The binder covered a largely hydrophobic stretch of strands, along with neighbouring loops and helices, on a DUF35 domain-containing protein from Sulfolobaceae.

Target sequence: MDGIPLLFKYSVPDKLYEKFWEGLKKGEIYTTKCKKCNTLYYPPRKDCEKCMSSDMEWVKLSNEGILMTYSIVKQKPQGFENYSDYTVGIARNSDGANLMCWVKGEAKVGKKVRLTTDGQRVICEVIK

Starting minibinder, 63 residues: GLSPEERLFPFQQELEEMFQSKKGFLTASEKELERYLRIYVRALEAFAAGNYKEAYRIAQEVQ

Co-folded model of the target and the binder:
Amino acid sequence: MDGIPLLFKYSVPDKLYEKFWEGLKKGEIYTTKCKKCNTLYYPPRKDCEKCMSSDMEWVKLSNEGILMTYSIVKQKPQGFENYSDYTVGIARNSDGANLMCWVKGEAKVGKKVRLTTDGQRVICEVIK
Amino acid sequence: GLSPEERLFPFQQELEEMFQSKKGFLTASEKELERYLRIYVRALEAFAAGNYKEAYRIAQEVQ
């Protein structure tokens, strides 16, 4: 269970995920949607579980969403005991996808968030 | 200094992929999302405490 690269399979050259990762580096979140039944998936998928189609299209997710739930993470790694607590959450964006995110701002269920990224993770910036 | 992200990020990414790829996640209710997030946080906190086997055991509760 040690070895950070082995845990995440970072070296997998999956063409499906290439568009997603390129999008994050540009501050955009891309995923796939079934062209036949319009089901939106996140993370991206090569095929639709509902209609068994492989006819998927890339779409840019809206960066507007609502914070559905959140939790404050209080346990810090050794050596970081003086760091602030951080908040993780799940947002539902206006396209209907559920996205896990790191919450910045004053978290409250039902608050509007802007979905952003630092190039590696999805961030929920609380609006107002 | 090193941030929590630099120590936890690889594990956190693995968990997010696992949870968000789960077949009920797309249509989960607010209560189900709360349950998923609670499991996610418990796993993260176990990992942060150095309890790696326990962290992975907790992560399996989402399956």
């Amino acid at each position: 269970m040690d070895g950070i690269p082995l845990l995440f399979k970072y070296s997998v050259p999956d063409k499906l995920y290439e568009k997603f990762w390129e999008g994050l580096k540009k501050g955009e979140i891309y995923t796939t949607k079934c062209k036949k039944c319009n089901t939106l998936y996140y993370p991206p998928r090569k095929d639709c579980e509902k209609c068994m189609s492989s006819d998927m299209e890339w779409v840019k997710l809206s960066n507007e969403g609502i914070l559905m739930t959140y939790s404050i993470v209080k346990q810090k790694p050794q050596g970081f005991e003086n760091y602030s607590d951080y908040t993780v959450g799940i947002a539902r964006n206006s396209d209907g996808a559920n996205l896990m995110c790191w919450v910045k701002g004053e978290a409250k269920v039902g608050k509007k968030v802007r979905l952003t990224t630092d190039g590696q993770r999805v961030i929920c910036e609380v609006i107002k | 200094g090193l941030s929590p992200e630099e120590r936890l990020f690889p594990f956190q990414q693995e968990l997010e992929e696992m949870f968000q790829s789960k077949k009920g996640f797309l249509t989960a209710s607010e209560k189900e999302l709360e349950r998923y997030l609670r499991i996610y946080v418990r796993a993260l906190e176990a990992f942060a405490a150095g309890n790696y086997k326990e962290a992975y055991r907790i992560a399996q509760e989402v399956q």

The binder's first helix lay against target M100 and W102, the following loop hydrogen-bonded to target R92 and N98, and the second helix ran from target M68 to P77. Nothing was measured in a laboratory: structures and outcomes alike were computed. Each binder mutant was compared with the parent sequence, meaning the best design up to that point.

A48D put an acid in the second helix, where alanine had touched target Q75, K76 and P77. With this mutation, affinity was predicted to stay put, and the parent sequence was kept. The aspartate hydrogen-bonded to target Y86 but lost K76, so gain and loss may have cancelled.

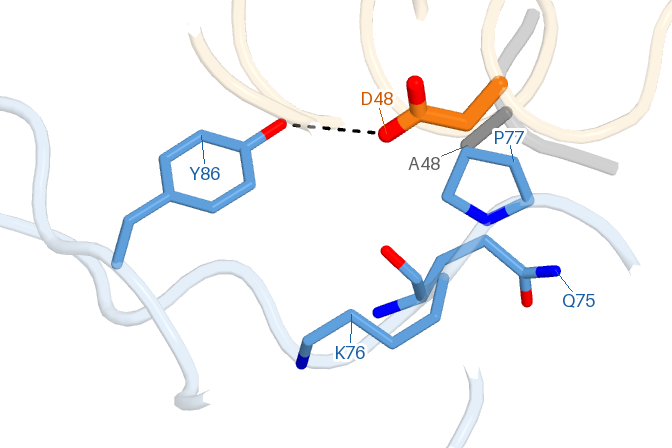
A48D beside target Q75, K76, P77 and Y86, with the old side chain gray, the new one orange and target residues blue. Only one of the repeated predictions is pictured each time, with dashes for its possible hydrogen bonds; the text follows the consensus of the predictions, so the two can differ.

A28S added a hydroxyl to a loop residue whose backbone hydrogen-bonded to target R92. The predicted outcome was a large loss of binding, and the mutant was dropped. It could not be placed reliably on the target, and the contacts did not explain why so small a change cost so much.

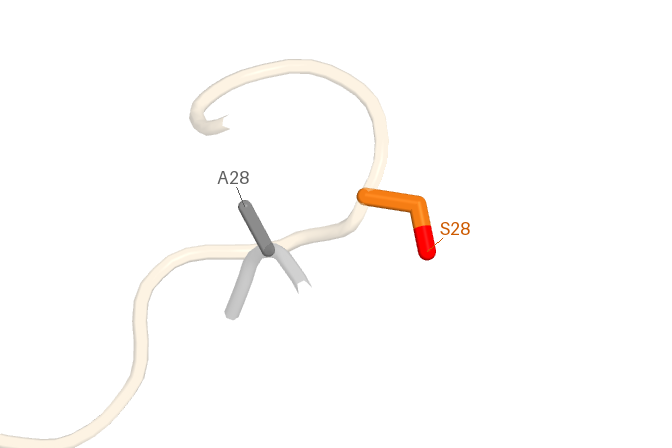
A28S laid onto the parent's pose, with no target residue near enough to draw.

L2N/F25L/E45A changed three separate sites. Binder L2 had grazed target F80, F25 had rested on target I90 and N98, and E45 had hydrogen-bonded to the backbone of target K74 and Q75. Incorporating all three was expected to reduce affinity sharply, so none was kept. No dependable binding arrangement emerged. Losing the aromatic ring or the hydrogen bonds could have been responsible.

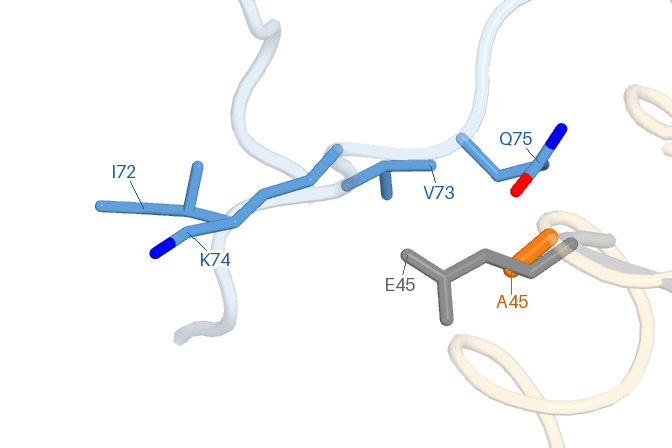
E45A laid onto the parent's pose, with target I72, V73, K74 and Q75.

E5K/Q12N/L33I reversed a charge, shortened an amide and moved a side-chain branch. Binder E5 had touched target W102 and R121 near the acidic D118, Q12 had touched target W102, and L33 had sat on target M68, I90 and N98. In this mutant, modelled binding was weaker than in the parent sequence, which stayed. Its placement was uncertain, and no single mutation could be blamed.

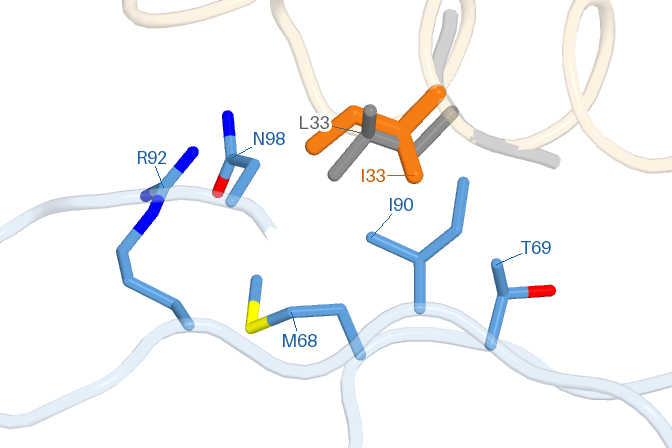
L33I with target M68, T69, I90, R92 and N98.

F11W/Q20L/E45T enlarged binder F11, which had no consistent partner, and replaced two hydrogen-bonding residues. Binder Q20 had bonded to the backbone of target M100 beside Y42 and P43, and E45 to that of target K74 and Q75. With these mutations, affinity was predicted to fall steeply, and they were discarded. The complex was poorly defined. Leucine cannot make side-chain hydrogen bonds and threonine has little reach, so target backbone groups may have been left unpaired.

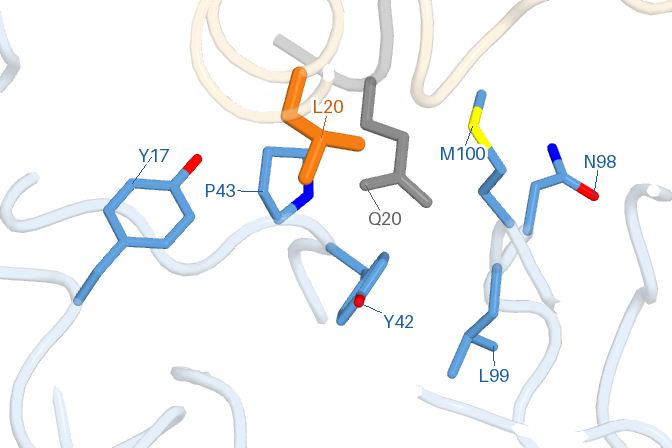
Q20L with target Y17, Y42, P43, N98, L99 and M100.

V41L lengthened a second-helix side chain that had leaned on target V73. The computed outcome was a large loss of binding, so valine stayed. No trustworthy position was found for the mutant. The site may have been too tight for an extra carbon and a different branching pattern.

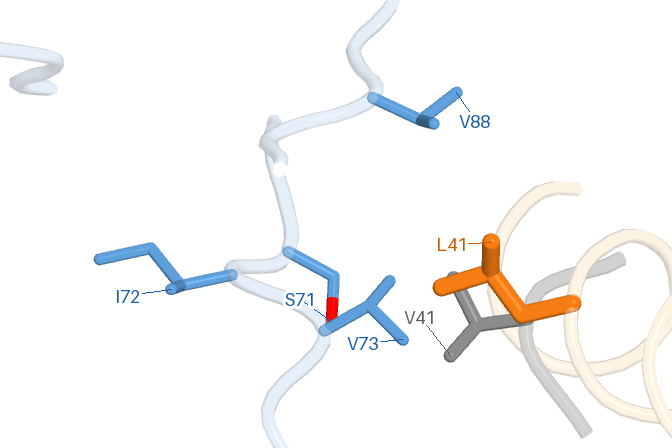
V41L with target S71, I72, V73 and V88.

L26F/A28Q/L44E altered the loop and second helix. Binder L26 had touched target Y41, A28 had bonded to target R92, and L44 had skimmed target V73 and Y86. Incorporating the set reduced predicted affinity, and it was not carried forward. F26 spread over target L40, Y41, Y42 and A97, and E44 hydrogen-bonded to target Y86, but the first helix lost contacts with target F80, Y83 and R121, perhaps outweighing those gains. Binder Q28 kept its backbone bond, so size alone seemed unlikely to explain the A28S result.

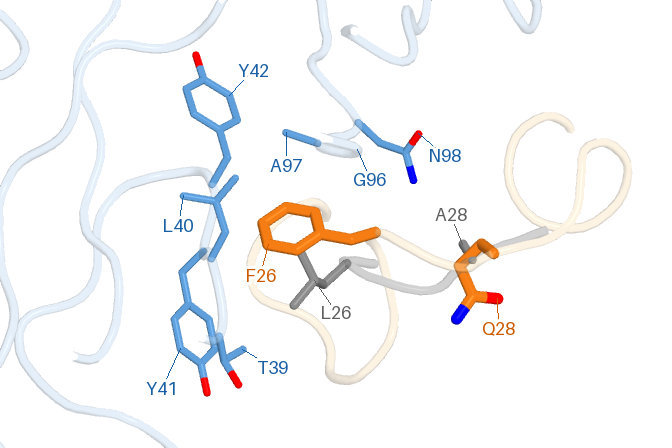
L26F/A28Q with target T39, L40, Y41, Y42, G96, A97 and N98.

S3A removed a hydroxyl near the binder's N-terminus, where serine had brushed target F80 and Y83. In this mutant, predicted binding was about as strong as in the parent sequence, which was retained. Alanine only grazed target F80, suggesting a peripheral position.

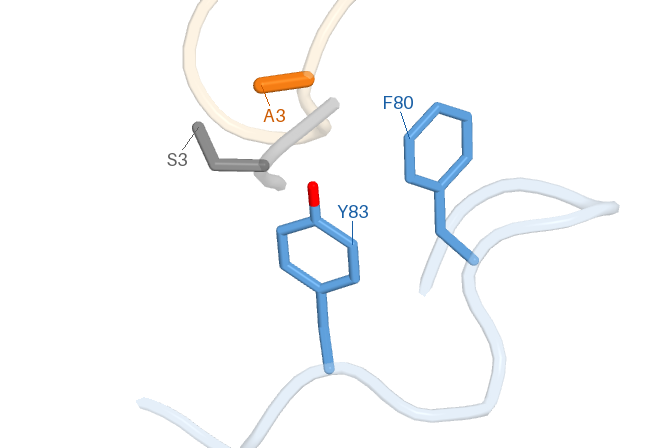
S3A with target F80 and Y83.

Q13V replaced a first-helix glutamine that had touched target Y10 and hydrogen-bonded to the backbone of target Q120. With valine there, affinity was expected to hold steady, and glutamine remained. Valine met target W21 instead, a nonpolar contact that may have offset the lost bond.

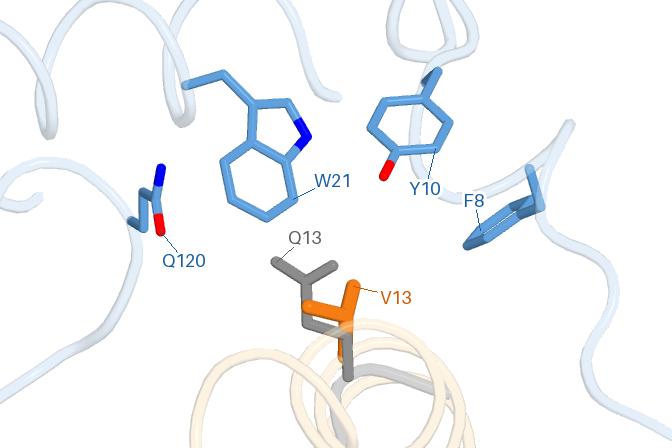
Q13V with target F8, Y10, W21 and Q120.

E17F put an aromatic ring on the first helix, where glutamate had scarcely reached target Y17. The predicted outcome was a gain in binding, and the mutant became the parent sequence. Phenylalanine nestled among target Y10, Y17, F20, W21 and P43. This aromatic pocket probably suited a ring better than a carboxylate, which is costly to remove from water.

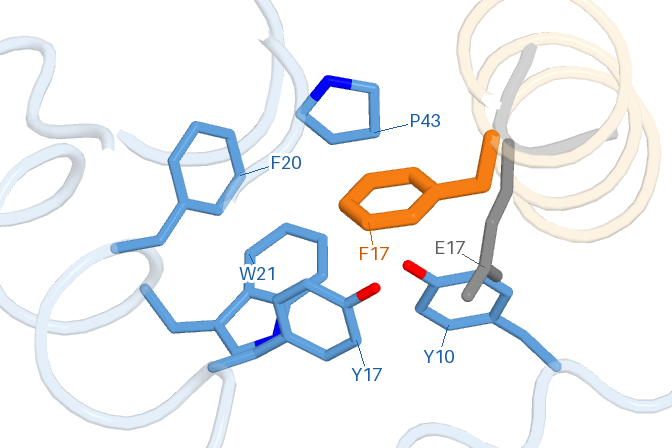
E17F with target Y10, Y17, F20, W21 and P43.

E14Q/L26Q/Y56E changed the first helix, loop and third helix. Binder E14 had lightly touched target L7 through Y10, L26 had met target L40 and bonded through its backbone to N98, and Y56 had lain on target L7 and F8. Incorporating the three boosted computed affinity, and all entered the parent sequence. Q14 hydrogen-bonded to the backbone of target F8, Q26 bonded to that of target Y42 and N98, and E56 touched target P5 and L6. Amides pair well with exposed backbone, a plausible source of the gain, although no mutation was tested alone.

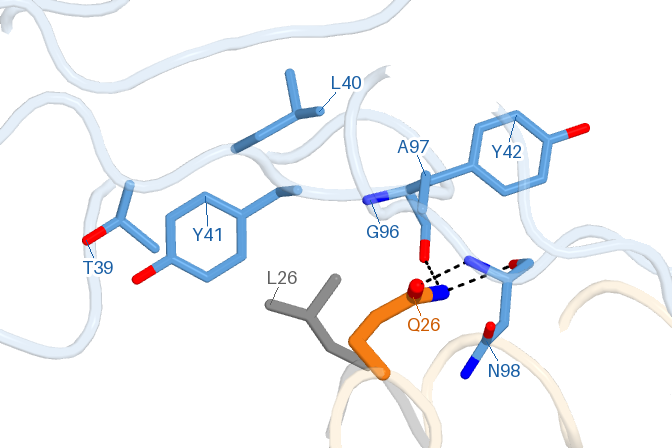
L26Q with target T39, L40, Y41, Y42, G96, A97 and N98.

P10Y replaced a first-helix proline that had only just reached target F8. In this mutant, modelled binding was stronger than in the parent sequence, and the mutation was carried forward. Tyrosine made fuller contact with target F8. Aromatic packing probably helped, and removing proline may also have eased the helix geometry.

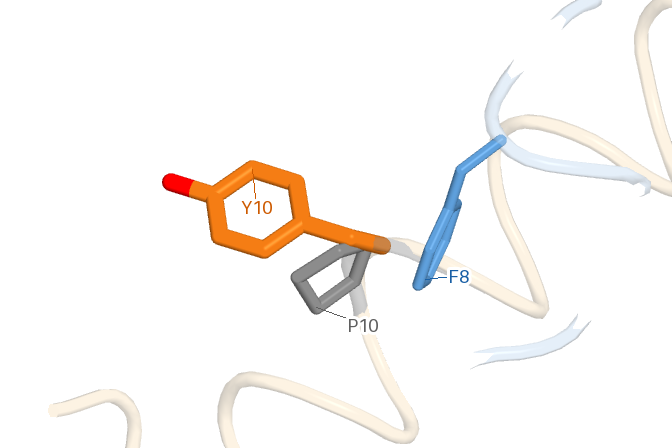
P10Y with target F8.

L44F enlarged the second-helix leucine that sat loosely by target V73 and Y86. With this mutation, affinity was predicted to decrease greatly, and leucine stayed. The ring made closer contact with both target residues, so lost contacts did not explain the result. Its bulk may have strained the fit of the helix.

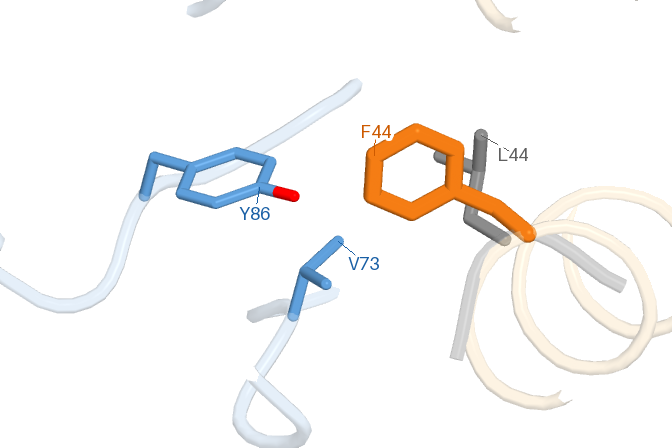
L44F with target V73 and Y86.

E56R reversed the charge of a third-helix residue that now only skirted target P5, L6 and L7. The computed outcome was no real change in binding, so glutamate was kept. Arginine rested on target L7. Charge apparently mattered little at this uncharged edge.

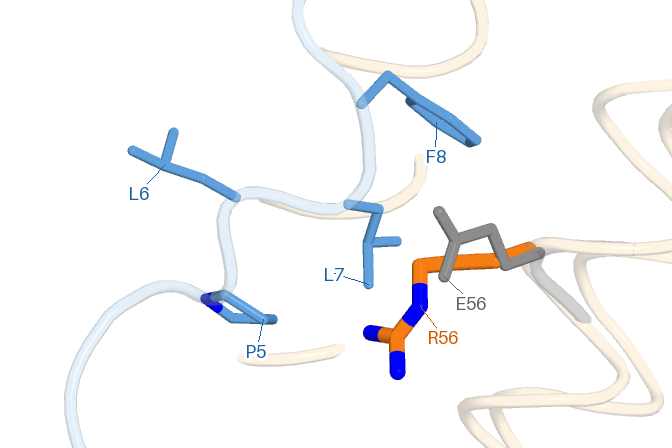
E56R with target P5, L6, L7 and F8.

L44I reshaped the leucine near target V73 and Y86 without enlarging it. Incorporating it was not expected to alter affinity appreciably, and the parent sequence stood. Isoleucine touched the same pair just as lightly. Set beside L44F, this suggested that size mattered more here than branching.

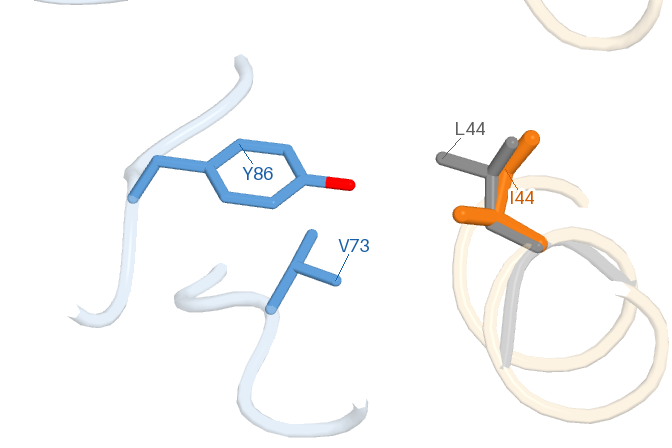
L44I with target V73 and Y86.

Q20Y/E34T/A48M spanned the first two helices. Binder Q20 had contacted target Y42, P43 and M100, E34 had grazed target T69, and A48 had sat against target Q75 and K76. In this mutant, predicted binding was weaker than in the parent sequence, and it was set aside. Y20 added target L99, T34 hydrogen-bonded to target T69, and M48 moved to target F80. Elsewhere, first-helix contacts with target F8, W21 and W102 were lost, so the larger side chains may have shifted the binder.

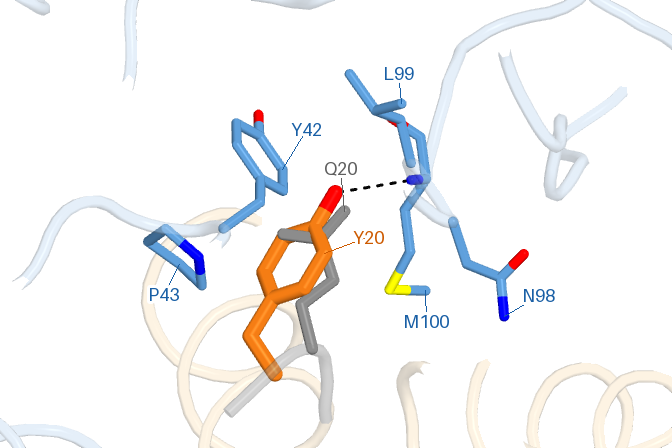
Q20Y with target Y42, P43, N98, L99 and M100.

E45F replaced the glutamate that lay on target V73 and Q75 and hydrogen-bonded to the backbone of target K74 and Q75. With phenylalanine there, affinity was predicted to drop sharply, and the mutant was rejected. The ring touched target Q75 and P77 but made neither bond. The carboxylate probably anchored this target loop, consistent with the mutants containing E45A and E45T.

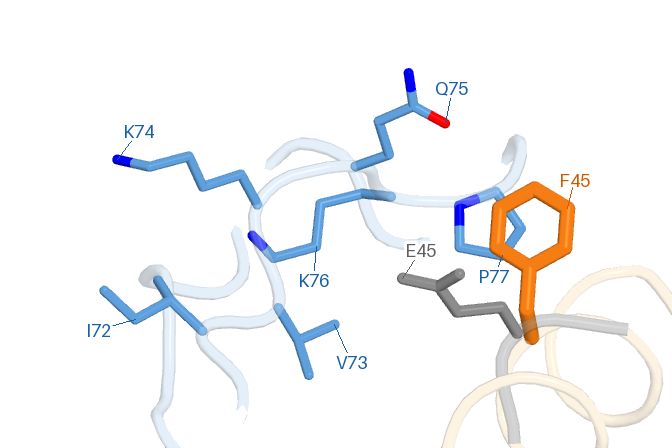
E45F with target I72, V73, K74, Q75, K76 and P77.

The best design overall carried P10Y/E14Q/E17F/L26Q/Y56E. It had a confidently modelled interface and was predicted to bind far better than the starting minibinder.

Final sequence: GLSPEERLFYFQQQLEFMFQSKKGFQTASEKELERYLRIYVRALEAFAAGNYKEAERIAQEVQ

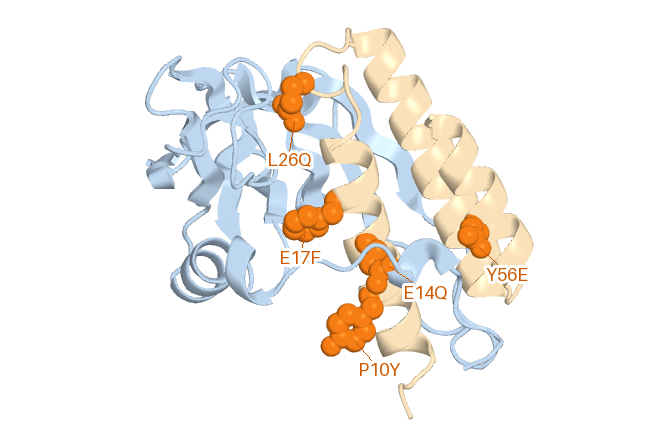
The final complex, with the target pale blue, the binder pale orange and side chains that differ from the start as orange spheres.

The predictions favored aromatic side chains on the binder's first helix: phenylalanine at 17 in the pocket around target F20 and W21, and tyrosine at 10 against target F8. They also favored polar side chains that reached the target's backbone, most clearly glutamate at 45. Glutamines at 14, 20 and 26 fitted that pattern, though the evidence came only from combined mutations. Binder F25, L33, L37 and Y40 covered the target's hydrophobic strands, but none was varied alone.

In the second helix, the predictions favored valine at 41 and leucine or isoleucine at 44. Binder positions 3, 13, 48 and 56 each tolerated the single mutation tried. The changes to avoid were extra bulk at 41 or 44, serine in place of binder A28, and loss of the carboxylate at 45. New contacts alone did not ensure better predicted binding, particularly when others were lost elsewhere.